# Mutating an Antibody Fv Against a P-II Family Nitrogen Regulator

The target is a P-II family nitrogen regulator from the Bacteroidota/Chlorobiota group.

Target sequence, possibly one domain of the protein: MKEIKAFIRPNKVYDIVDKLKDAGFENITVSEAEGIGKFQDEKAFVSLMYSFTDSKIAKLEMVVKKKDVDSIVHIISEHGKTHEPGDGIIYVSDVERAYRVKTGLKNGF

Starting Fv, the first reference, with heavy-chain residues prefixed H:, light-chain residues L:, and each chain numbered sequentially: VH: QVQLVQSGAEVKKPGASVKVSCKASGYTFSDLAMHWVRQAPGQGLEWMGRIIPRIGEAKYAPRLQDRVTMTRDTSTSTVYMELSSLRSEDTAVYYCASGSGPLEYWGQGTTVTVSS VL: DVVMTQSPLSLPVTLGQPASISCKSSQSIEILFGLIFLNWFQQRPGQSPRRLIYQGSKRSPGVPDRFSGSGSGTDFTLKISRVEAEDVGVYYCLQTVSYIKLFGQGTRLEIK

In silico complex, binder last:
């Protein structure tokens, strides 16, 4: 299982979530965040390209099967991009273990 | 342009199974979830579940999950819904539905009659 | 699960007059960023359902502008500004926040 963590423009959340759900990827966590710091070149992996006076960003989190990662990343990128710096970044990481809060028992993916 | 074409009407006895097909055209089959919704005579709409065609993974309504199976054939752009251990209460029109938003496009419906 | 309750269940309307259908959720479906995942469907007699409204207020392609959707939180409304004979049928709401799709029980619109 893989975790996808995407930091995107707030005004792109609706379209991205809608397209993910249309494709059947409906287990999405959305939260508000603020970025601190600056990266202004090709190496910038930070969601912090927004102005300090409007520093809100959106965070999307999903846990998905490995074979779905490329499709989900494509959807997020296609519907989240403006072709300008500050479009955000998508992290993909391994999920080593998952547990249900209700039971405390390990749950499969 | 988009079409969802379902298999024809079926008459079944209690305890049997039924398998309804839904062939999609006019869009990229793998891009959109396919849902199944049924409607008993004079009743409202009941969602049965959905399948993700790209990976073949399905999720079902809890009330039906022990009796329903959804599969797909990507080479023919077709989804199948199979309902087993049929009861008279399963007499309904069965629809497939897909599309943005979701449920933009609906099939023509398949009447399944379960009678002893 | 989020249950959708419609009112009225039966709605007789005079041709040319407005109609209003309410849909209430058992708990708030208001999401951050102004997300509204509520759809409205029409089913004419003998036909498949047809989506009228998605995302709370957007009309599907080919839906006349006399149909409009609104609402937030737990309370949502479908309005028909001038009812026409072709509007006879049953109207359903659906929240699409959860993967389990629980339709409202339906509102039967009839011409009186």
């Amino acid at each position: 299982m893989k975790e996808i963590k995407a930091f995107i423009r707030p005004n792109k959340v609706y379209d991205i979530v809608d397209k993910l759900k249309d494709a059947g990827f409906e287990n999405i966590t959305v939260s508000e965040a603020e970025g601190i710091g600056k990266f202004q070149d090709e190496k910038a992996f930070v969601s912090l390209m927004y102005s300090f006076t409007d520093s809100k960003i959106a965070k999307l989190e999903m846990v998905v099967k490995k074979k779905d990662v490329d499709s989900i990343v494509h959807i997020i990128s296609e519907h989240g991009k403006t072709h300008e710096p500050g479009d955000g970044i998508i992290y993909v990481s391994d999920v080593e273990r998952a547990y249900r809060v209700k039971t405390g028992l390990k749950n499969g993916f | 342009q988009v079409q969802l074409v379902q298999s024809g009407a079926e008459v079944k006895k209690p305890g049997a199974s039924v398998k309804v097909s839904c062939k999609a055209s006019g869009y990229t089959f793998s891009d959109l979830a396919m849902h199944w919704v049924r409607q008993a005579p004079g009743q409202g709409l009941e969602w049965m579940g959905r399948i993700i065609p790209r990976i073949g993974e399905a999720k079902y309504a809890p009330r039906l999950q022990d009796r329903v199976t959804m599969t797909r054939d990507t080479s023919t752009s077709t989804v199948y819904m199979e309902l087993s251990s049929l009861r008279s209460e399963d007499t309904a029109v069965y629809y497939c539905a897909s599309g943005s938003g979701p449920l933009e496009y609906w099939g023509q419906g398949t009447t399944v009659t379960v009678s002893s | 699960d989020v249950v959708m309750t419609q009112s009225p269940l039966s709605l007789p309307v005079t041709l040319g007059q407005p109609a209003s259908i309410s849909c209430k959720s058992s708990q708030s479906i208001e999401i951050l960023f102004g997300l509204i995942f509520l759809n409205w469907f029409q089913q004419r007699p003998g036909q498949s359902p047809r989506r009228l409204i998605y995302q709370g207020s957007k009309r599907s392609p080919g839906v006349p502008d006399r149909f409009s959707g609104s609402g937030s939180g737990t309370d949502f409304t479908l309005k028909i500004s001038r009812v026409e004979a072709e509007d006879v049928g049953v109207y359903y709401c659906l929240q699409t926040v959860s993967y389990i799709k629980l339709f409202g029980q339906g509102t039967r619109l009839e011409i009186k």

Structures and binding outcomes alike are computed from predicted interfaces, not measured.

## H:Glu57Asp

The binder is changed by H:Glu57Asp, in CDR-H2. What follows for predicted binding is enhancement, and the candidate becomes the reference. In the old model, H:Glu57 forms a salt bridge with the target's Lys65 and lies near the like-charged Asp68. H:Asp57 keeps that salt bridge, adds one with the target's Lys67, and still sits near Asp68. A plausible reason is that the shorter acid keeps its negative charge and now serves two lysines.

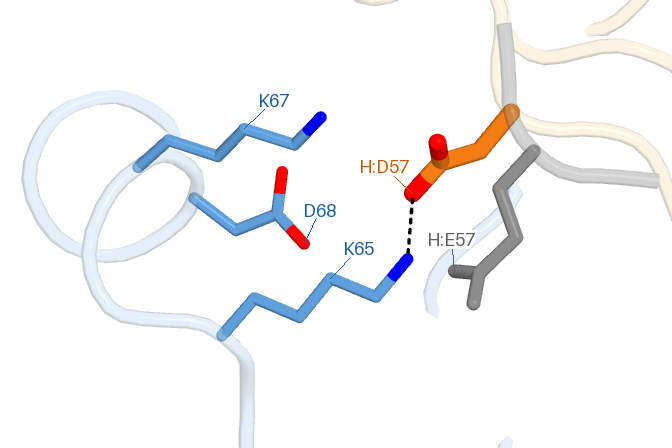
H:Glu57Asp, with the old side chain in gray, the new one in orange and the target's Lys65, Lys67 and Asp68 in blue. Dashes in these pictures mark polar contacts in a single prediction; a bond that most other predictions lack is treated as absent in the text.

## L:Ile36Trp

Annotation for the binder: L:Ile36Trp, in CDR-L1, is predicted to make it bind the target worse, so the reference stays. Both isoleucine and tryptophan make only slight contact with the target's Tyr14. The visible changes are on the other chain, where H:Leu32 no longer packs against the target's Asp22 and H:Ala33 loses its two-way backbone hydrogen bonding with the same residue. The much larger tryptophan may be hard to accommodate, but the contacts do not prove it.

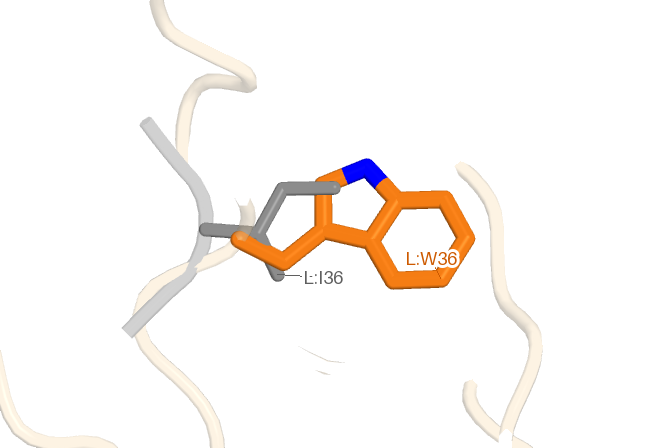
L:Ile36Trp, with the old binder laid onto the new pose and no target residue close enough to be drawn.

## L:Phe33Ile

If L:Phe33Ile is engineered into CDR-L1 of this binder, the target is predicted to find it a tighter partner. The mutation is carried forward. This is surprising on paper: L:Phe33 packs across the target's Pro10, Val13, Ser31, Glu32 and Ala58, whereas L:Ile33 keeps only a light touch on Glu32. On the heavy chain, H:Leu32 loses its packing on Asp22, and H:Ala33 goes from two-way backbone hydrogen bonding with Asp22 to a single backbone hydrogen bond. The contacts do not explain the gain. They do show that a longer contact list need not mean stronger predicted binding.

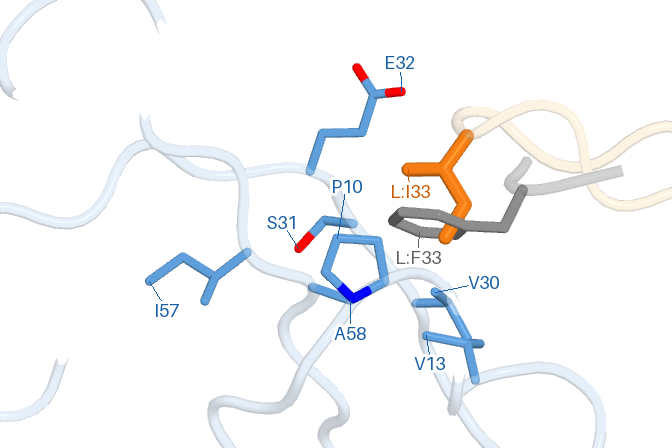
L:Phe33Ile beside the target's Pro10, Val13, Val30, Ser31, Glu32, Ile57 and Ala58.

## L:Thr96Val

It is through L:Thr96Val, in CDR-L3, that the binder is modified, and its predicted affinity for the target falls. The reference is unchanged. The backbone of L:Thr96 hydrogen-bonds to the target's Lys21; with valine, that bond is gone and only a marginal contact with Lys21 remains. Valine is close to threonine in size but lacks its hydroxyl, so a likely reading is that a nonpolar side chain suits the surroundings of a charged lysine less well.

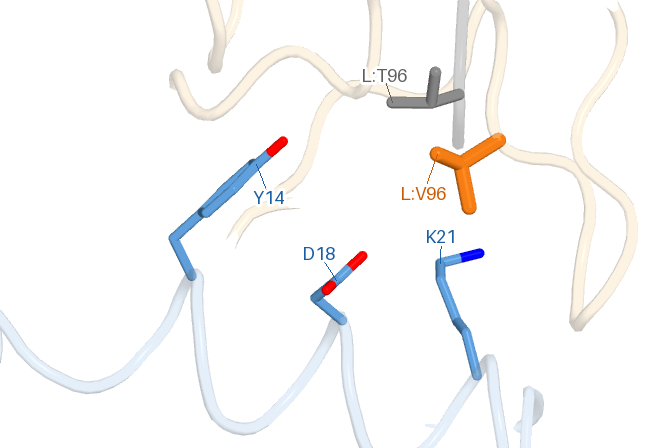
L:Thr96Val beside the target's Tyr14, Asp18 and Lys21.

## L:Ile33Ser/L:Phe37Trp

L:Ile33Ser/L:Phe37Trp, both in CDR-L1, leaves the predicted hold of the binder on the target, versus the reference, looser. Neither mutation is kept. L:Ser33 touches the target's Glu32 as lightly as isoleucine did, and L:Trp37 still packs against Tyr14 and Val17, as phenylalanine did. The contacts therefore give no clear reason. Serine gives up nonpolar surface and tryptophan adds bulk, but the pair cannot show which matters.

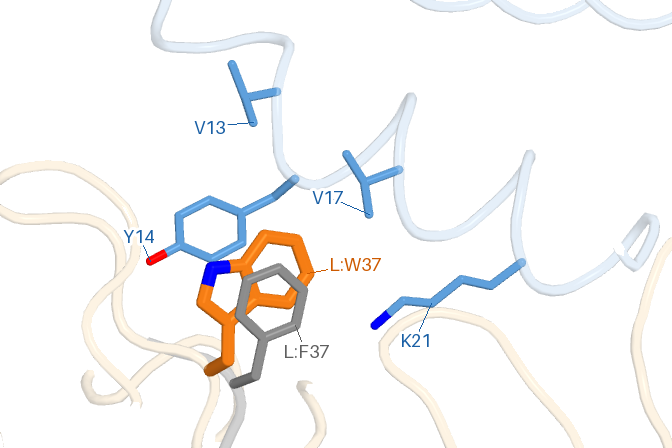
L:Phe37Trp beside the target's Val13, Tyr14, Val17 and Lys21.

## H:Pro102Ala/L:Leu32Phe

The binder is changed by H:Pro102Ala in CDR-H3 and L:Leu32Phe in CDR-L1. What follows for predicted binding is severe impairment, and the reference stands. Residue H:102 grazes the target's Asp18 before and after. L:Leu32 lightly touches Val30 and Glu32, while L:Phe32 packs firmly on both. Elsewhere, three contacts vanish: the backbone hydrogen bonds from H:Ala33 to Asp22 and from H:Gly101 to Tyr14, and the packing of L:Tyr99 on Glu26. The extra aromatic packing probably does not repay those losses, though the two mutations are not separated.

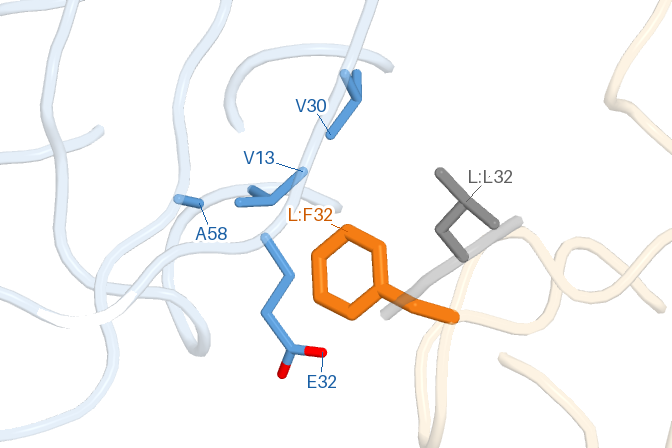
L:Leu32Phe beside the target's Val13, Val30, Glu32 and Ala58.

## H:Ser100Leu

Annotation for the binder: H:Ser100Leu, in CDR-H3, is predicted to make it bind the target far worse, and it is set aside. H:Ser100 hydrogen-bonds to the target's Lys19; H:Leu100 packs on Asp18 and Lys19 instead. H:Asp31 gains a backbone hydrogen bond to Lys19, but L:Tyr99 loses its packing on Glu26. The likely problem is polarity, since leucine offers a greasy surface to two charged residues.

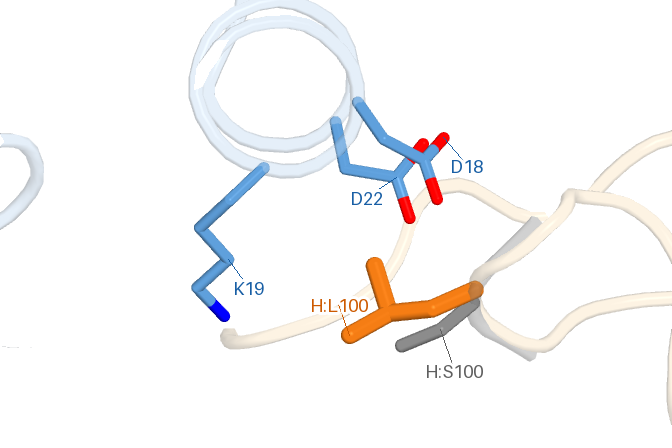
H:Ser100Leu beside the target's Asp18, Lys19 and Asp22.

## H:Ile55Thr/L:Tyr99Pro

If H:Ile55Thr in CDR-H2 and L:Tyr99Pro in CDR-L3 are engineered into this binder, the target is predicted to find it a tighter partner. Both mutations enter the reference. Residue H:55 has no steady target contact in either form. L:Pro99 packs on the target's Glu26, just as tyrosine did. The contacts thus leave the improvement unexplained, and credit cannot be divided. What can be said is that the large aromatic ring at L:99 is not required for packing on Glu26.

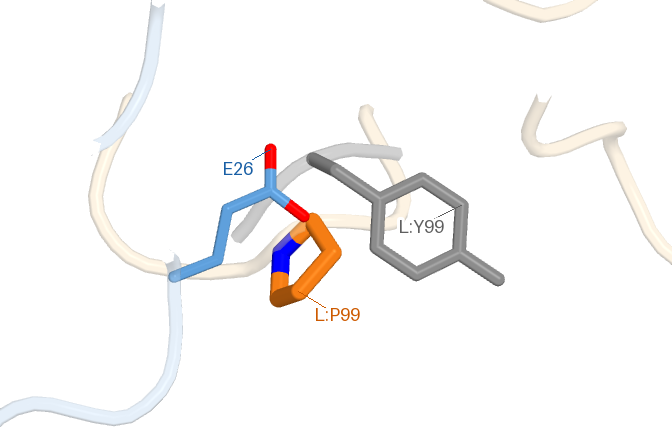
L:Tyr99Pro beside the target's Glu26.

## H:Asp31Asn/H:Arg50Gln

It is through H:Asp31Asn in CDR-H1 and H:Arg50Gln in CDR-H2 that the binder is modified, and its predicted affinity for the target falls steeply. The reference remains. H:Arg50 holds the target's Glu26 in a salt bridge; H:Gln50 instead hydrogen-bonds to the backbone of Gly24. H:Asn31 only brushes Asp22 and Ala23. The binder also shifts, with H:Ala33 regaining two-way backbone bonding to Asp22 and H:Ile52 trading Ala23 for Phe25. Losing a positive charge opposite Glu26 is a reasonable suspect, but the paired mutation leaves some doubt.

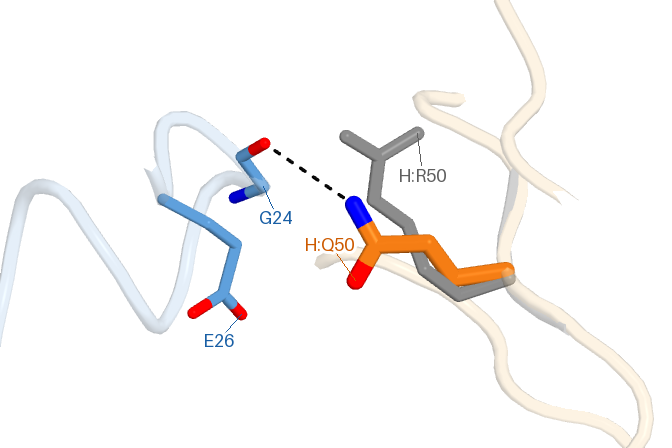
H:Arg50Gln beside the target's Gly24 and Glu26, with the old binder laid onto the new pose.

## L:Ile33Phe

L:Ile33Phe, in CDR-L1, leaves the predicted hold of the binder on the target, versus the reference, looser. Isoleucine is retained. The phenylalanine packs on the target's Pro10, Val13, Val30, Ser31, Glu32 and Ala58, where isoleucine barely reaches Glu32. Yet the pose moves, and H:Arg50 exchanges its salt bridge with Glu26 for a hydrogen bond to the backbone of Gly24. The lost charge pairing may outweigh the added packing. This agrees with the earlier swap in the opposite direction.

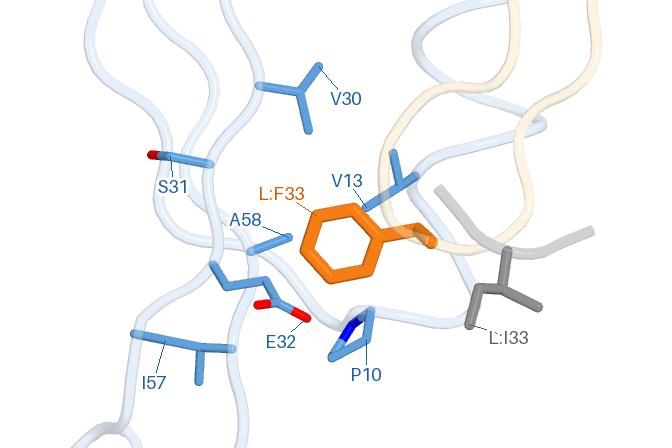
L:Ile33Phe beside the target's Pro10, Val13, Val30, Ser31, Glu32, Ile57 and Ala58, with the old binder laid onto the new pose.

## L:Ile31Lys/L:Val97Thr

The binder is changed by L:Ile31Lys in CDR-L1 and L:Val97Thr in CDR-L3. What follows for predicted binding is severe impairment, and neither is adopted. L:Ile31 packs on the target's Val30, but L:Lys31 has no steady partner. The backbone hydrogen bond from L:Val97 to Lys21 shrinks to a faint contact with threonine. The pose shifts too, and H:Arg50 again loses its salt bridge with Glu26. A charged lysine is probably a poor substitute for a nonpolar neighbor of Val30, though its share of the damage is unknown.

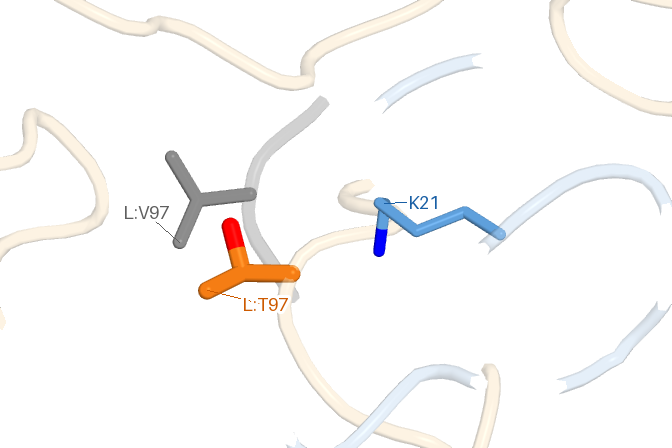
L:Val97Thr beside the target's Lys21.

## H:Ala33Val/H:Ile52Tyr

Annotation for the binder: H:Ala33Val in CDR-H1 with H:Ile52Tyr in CDR-H2 is predicted to make it bind the target far worse. The reference holds. H:Val33 packs on the target's Asp22 and Ala23 but loses alanine's backbone hydrogen bond to Asp22. H:Tyr52 packs on Ala23 and Ile75, where isoleucine packed on Ala23 and Gly24. As the pose shifts, H:Arg50 gives up its salt bridge with Glu26, and H:Asp31 bonds to His74 but comes near the like-charged Glu78. Added bulk may drive the shift, from either site or both.

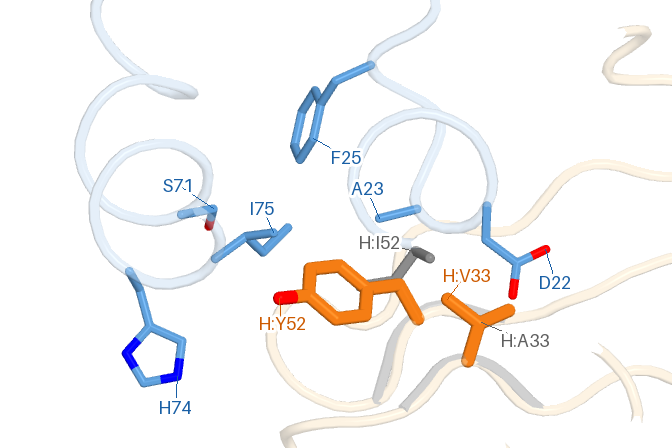
H:Ala33Val and H:Ile52Tyr beside the target's Asp22, Ala23, Phe25, Ser71, His74 and Ile75, with the old binder laid onto the new pose.

## L:Leu32Val/L:Val97Leu

If L:Leu32Val in CDR-L1 and L:Val97Leu in CDR-L3 are engineered into this binder, the target is predicted to find it a tighter partner. The pair joins the reference. L:Val32 keeps its packing on the target's Val30 and Ser31 but leaves Glu32. L:Leu97 preserves the backbone hydrogen bond to Lys21. Meanwhile, L:Ile33 gains packing on Val13 and Glu32. The smaller valine may make room for that neighbor, but the separate contributions are unresolved.

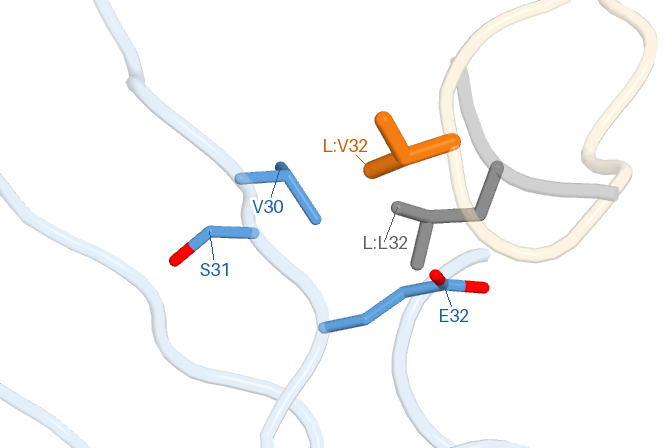
L:Leu32Val beside the target's Val30, Ser31 and Glu32.

## H:Arg54Tyr/H:Gly101Tyr

It is through H:Arg54Tyr in CDR-H2 and H:Gly101Tyr in CDR-H3 that the binder is modified, and its predicted affinity for the target falls steeply. The reference is kept. Residue H:54 has no steady target contact before or after. H:Gly101 makes backbone hydrogen bonds to the target's Tyr14 and Asp18. H:Tyr101 keeps only the one to Asp18, while packing on Tyr14, Asp15 and Asp18 and hydrogen-bonding to Asp15. The large side chain may be costly where glycine lets the backbone sit close, despite its new contacts.

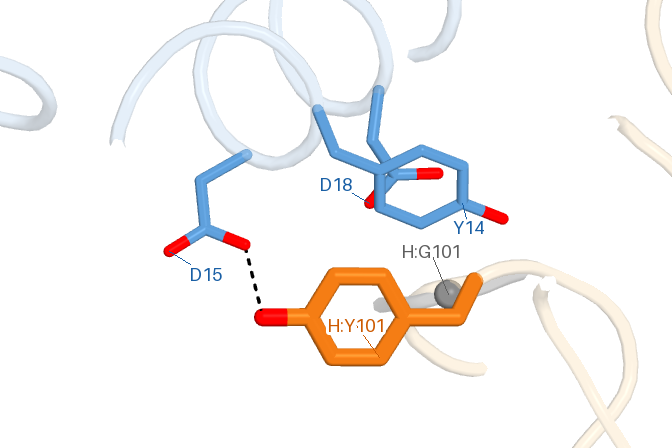
H:Gly101Tyr beside the target's Tyr14, Asp15 and Asp18.

## H:Leu32Tyr

H:Leu32Tyr, in CDR-H1, leaves the predicted hold of the binder on the target, versus the reference, about as it was, so the reference is not replaced. H:Leu32 lightly touches the target's Lys19 and Asp22; H:Tyr32 packs on Asp22. In exchange, H:Ser100 loses its hydrogen bond to Lys19. The gain and the loss may roughly cancel.

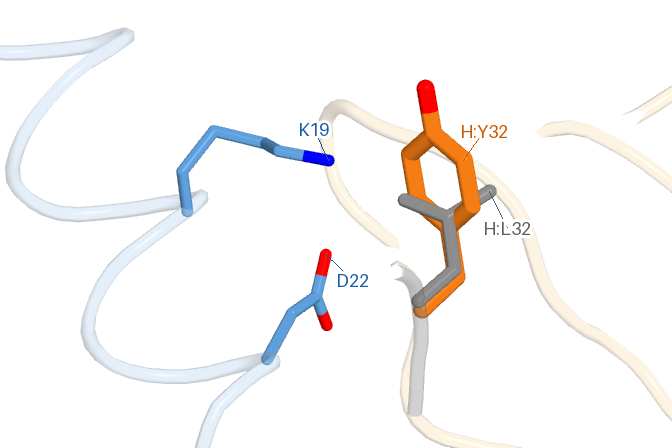
H:Leu32Tyr beside the target's Lys19 and Asp22.

## The resulting design

The overall best is the candidate that adds L:Leu32Val/L:Val97Leu to H:Glu57Asp, L:Phe33Ile and H:Ile55Thr/L:Tyr99Pro. Its predicted binding is far better than that of the starting Fv.

Final Fv: VH: QVQLVQSGAEVKKPGASVKVSCKASGYTFSDLAMHWVRQAPGQGLEWMGRIIPRTGDAKYAPRLQDRVTMTRDTSTSTVYMELSSLRSEDTAVYYCASGSGPLEYWGQGTTVTVSS VL: DVVMTQSPLSLPVTLGQPASISCKSSQSIEIVIGLIFLNWFQQRPGQSPRRLIYQGSKRSPGVPDRFSGSGSGTDFTLKISRVEAEDVGVYYCLQTLSPIKLFGQGTRLEIK

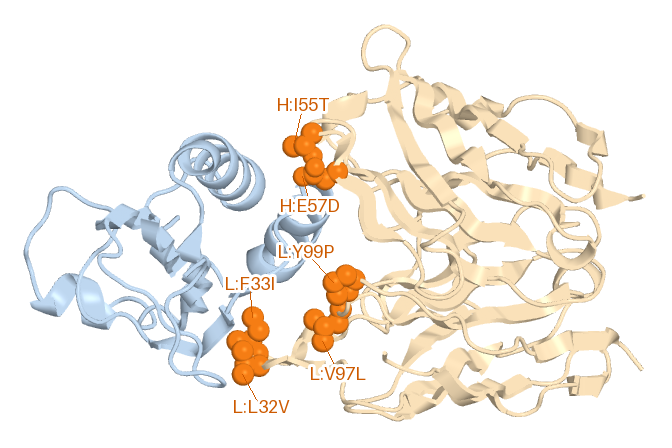
The whole final complex, with the target in pale blue, the binder in pale orange and the side chains that differ from the start as orange spheres.

## What this target wants from a binder

The predictions favor a light chain that is nonpolar but not oversized. L:Ile31 and L:Val32 pack around the target's Val30, L:Ile33 reaches Val13 and Glu32, and L:Leu35 and L:Phe37 cover Tyr14 and its neighbors. At L:33, isoleucine is preferred to phenylalanine in both directions; serine does worse, but only in a pair. Tryptophan is disfavored at L:36. Near Lys21, threonine suits L:96 better than valine, while L:97 appears to favor leucine or valine over threonine, again from paired changes.

On the heavy chain, the predictions favor a positive charge at H:50 facing Glu26, small residues at H:33 and H:101 where the backbone bonds to the target, and a polar serine rather than leucine at H:100. That serine's hydrogen bond to Lys19 is not clearly essential, since it disappears with H:Leu32Tyr at little predicted cost. Aspartate at H:57 is preferred to glutamate, although its lysine contacts are not among the steady ones in the final model.

Above all, avoid judging a mutation by its new contacts alone. Bulky replacements at L:33, H:100 and H:101 all gain packing, yet are predicted to weaken binding.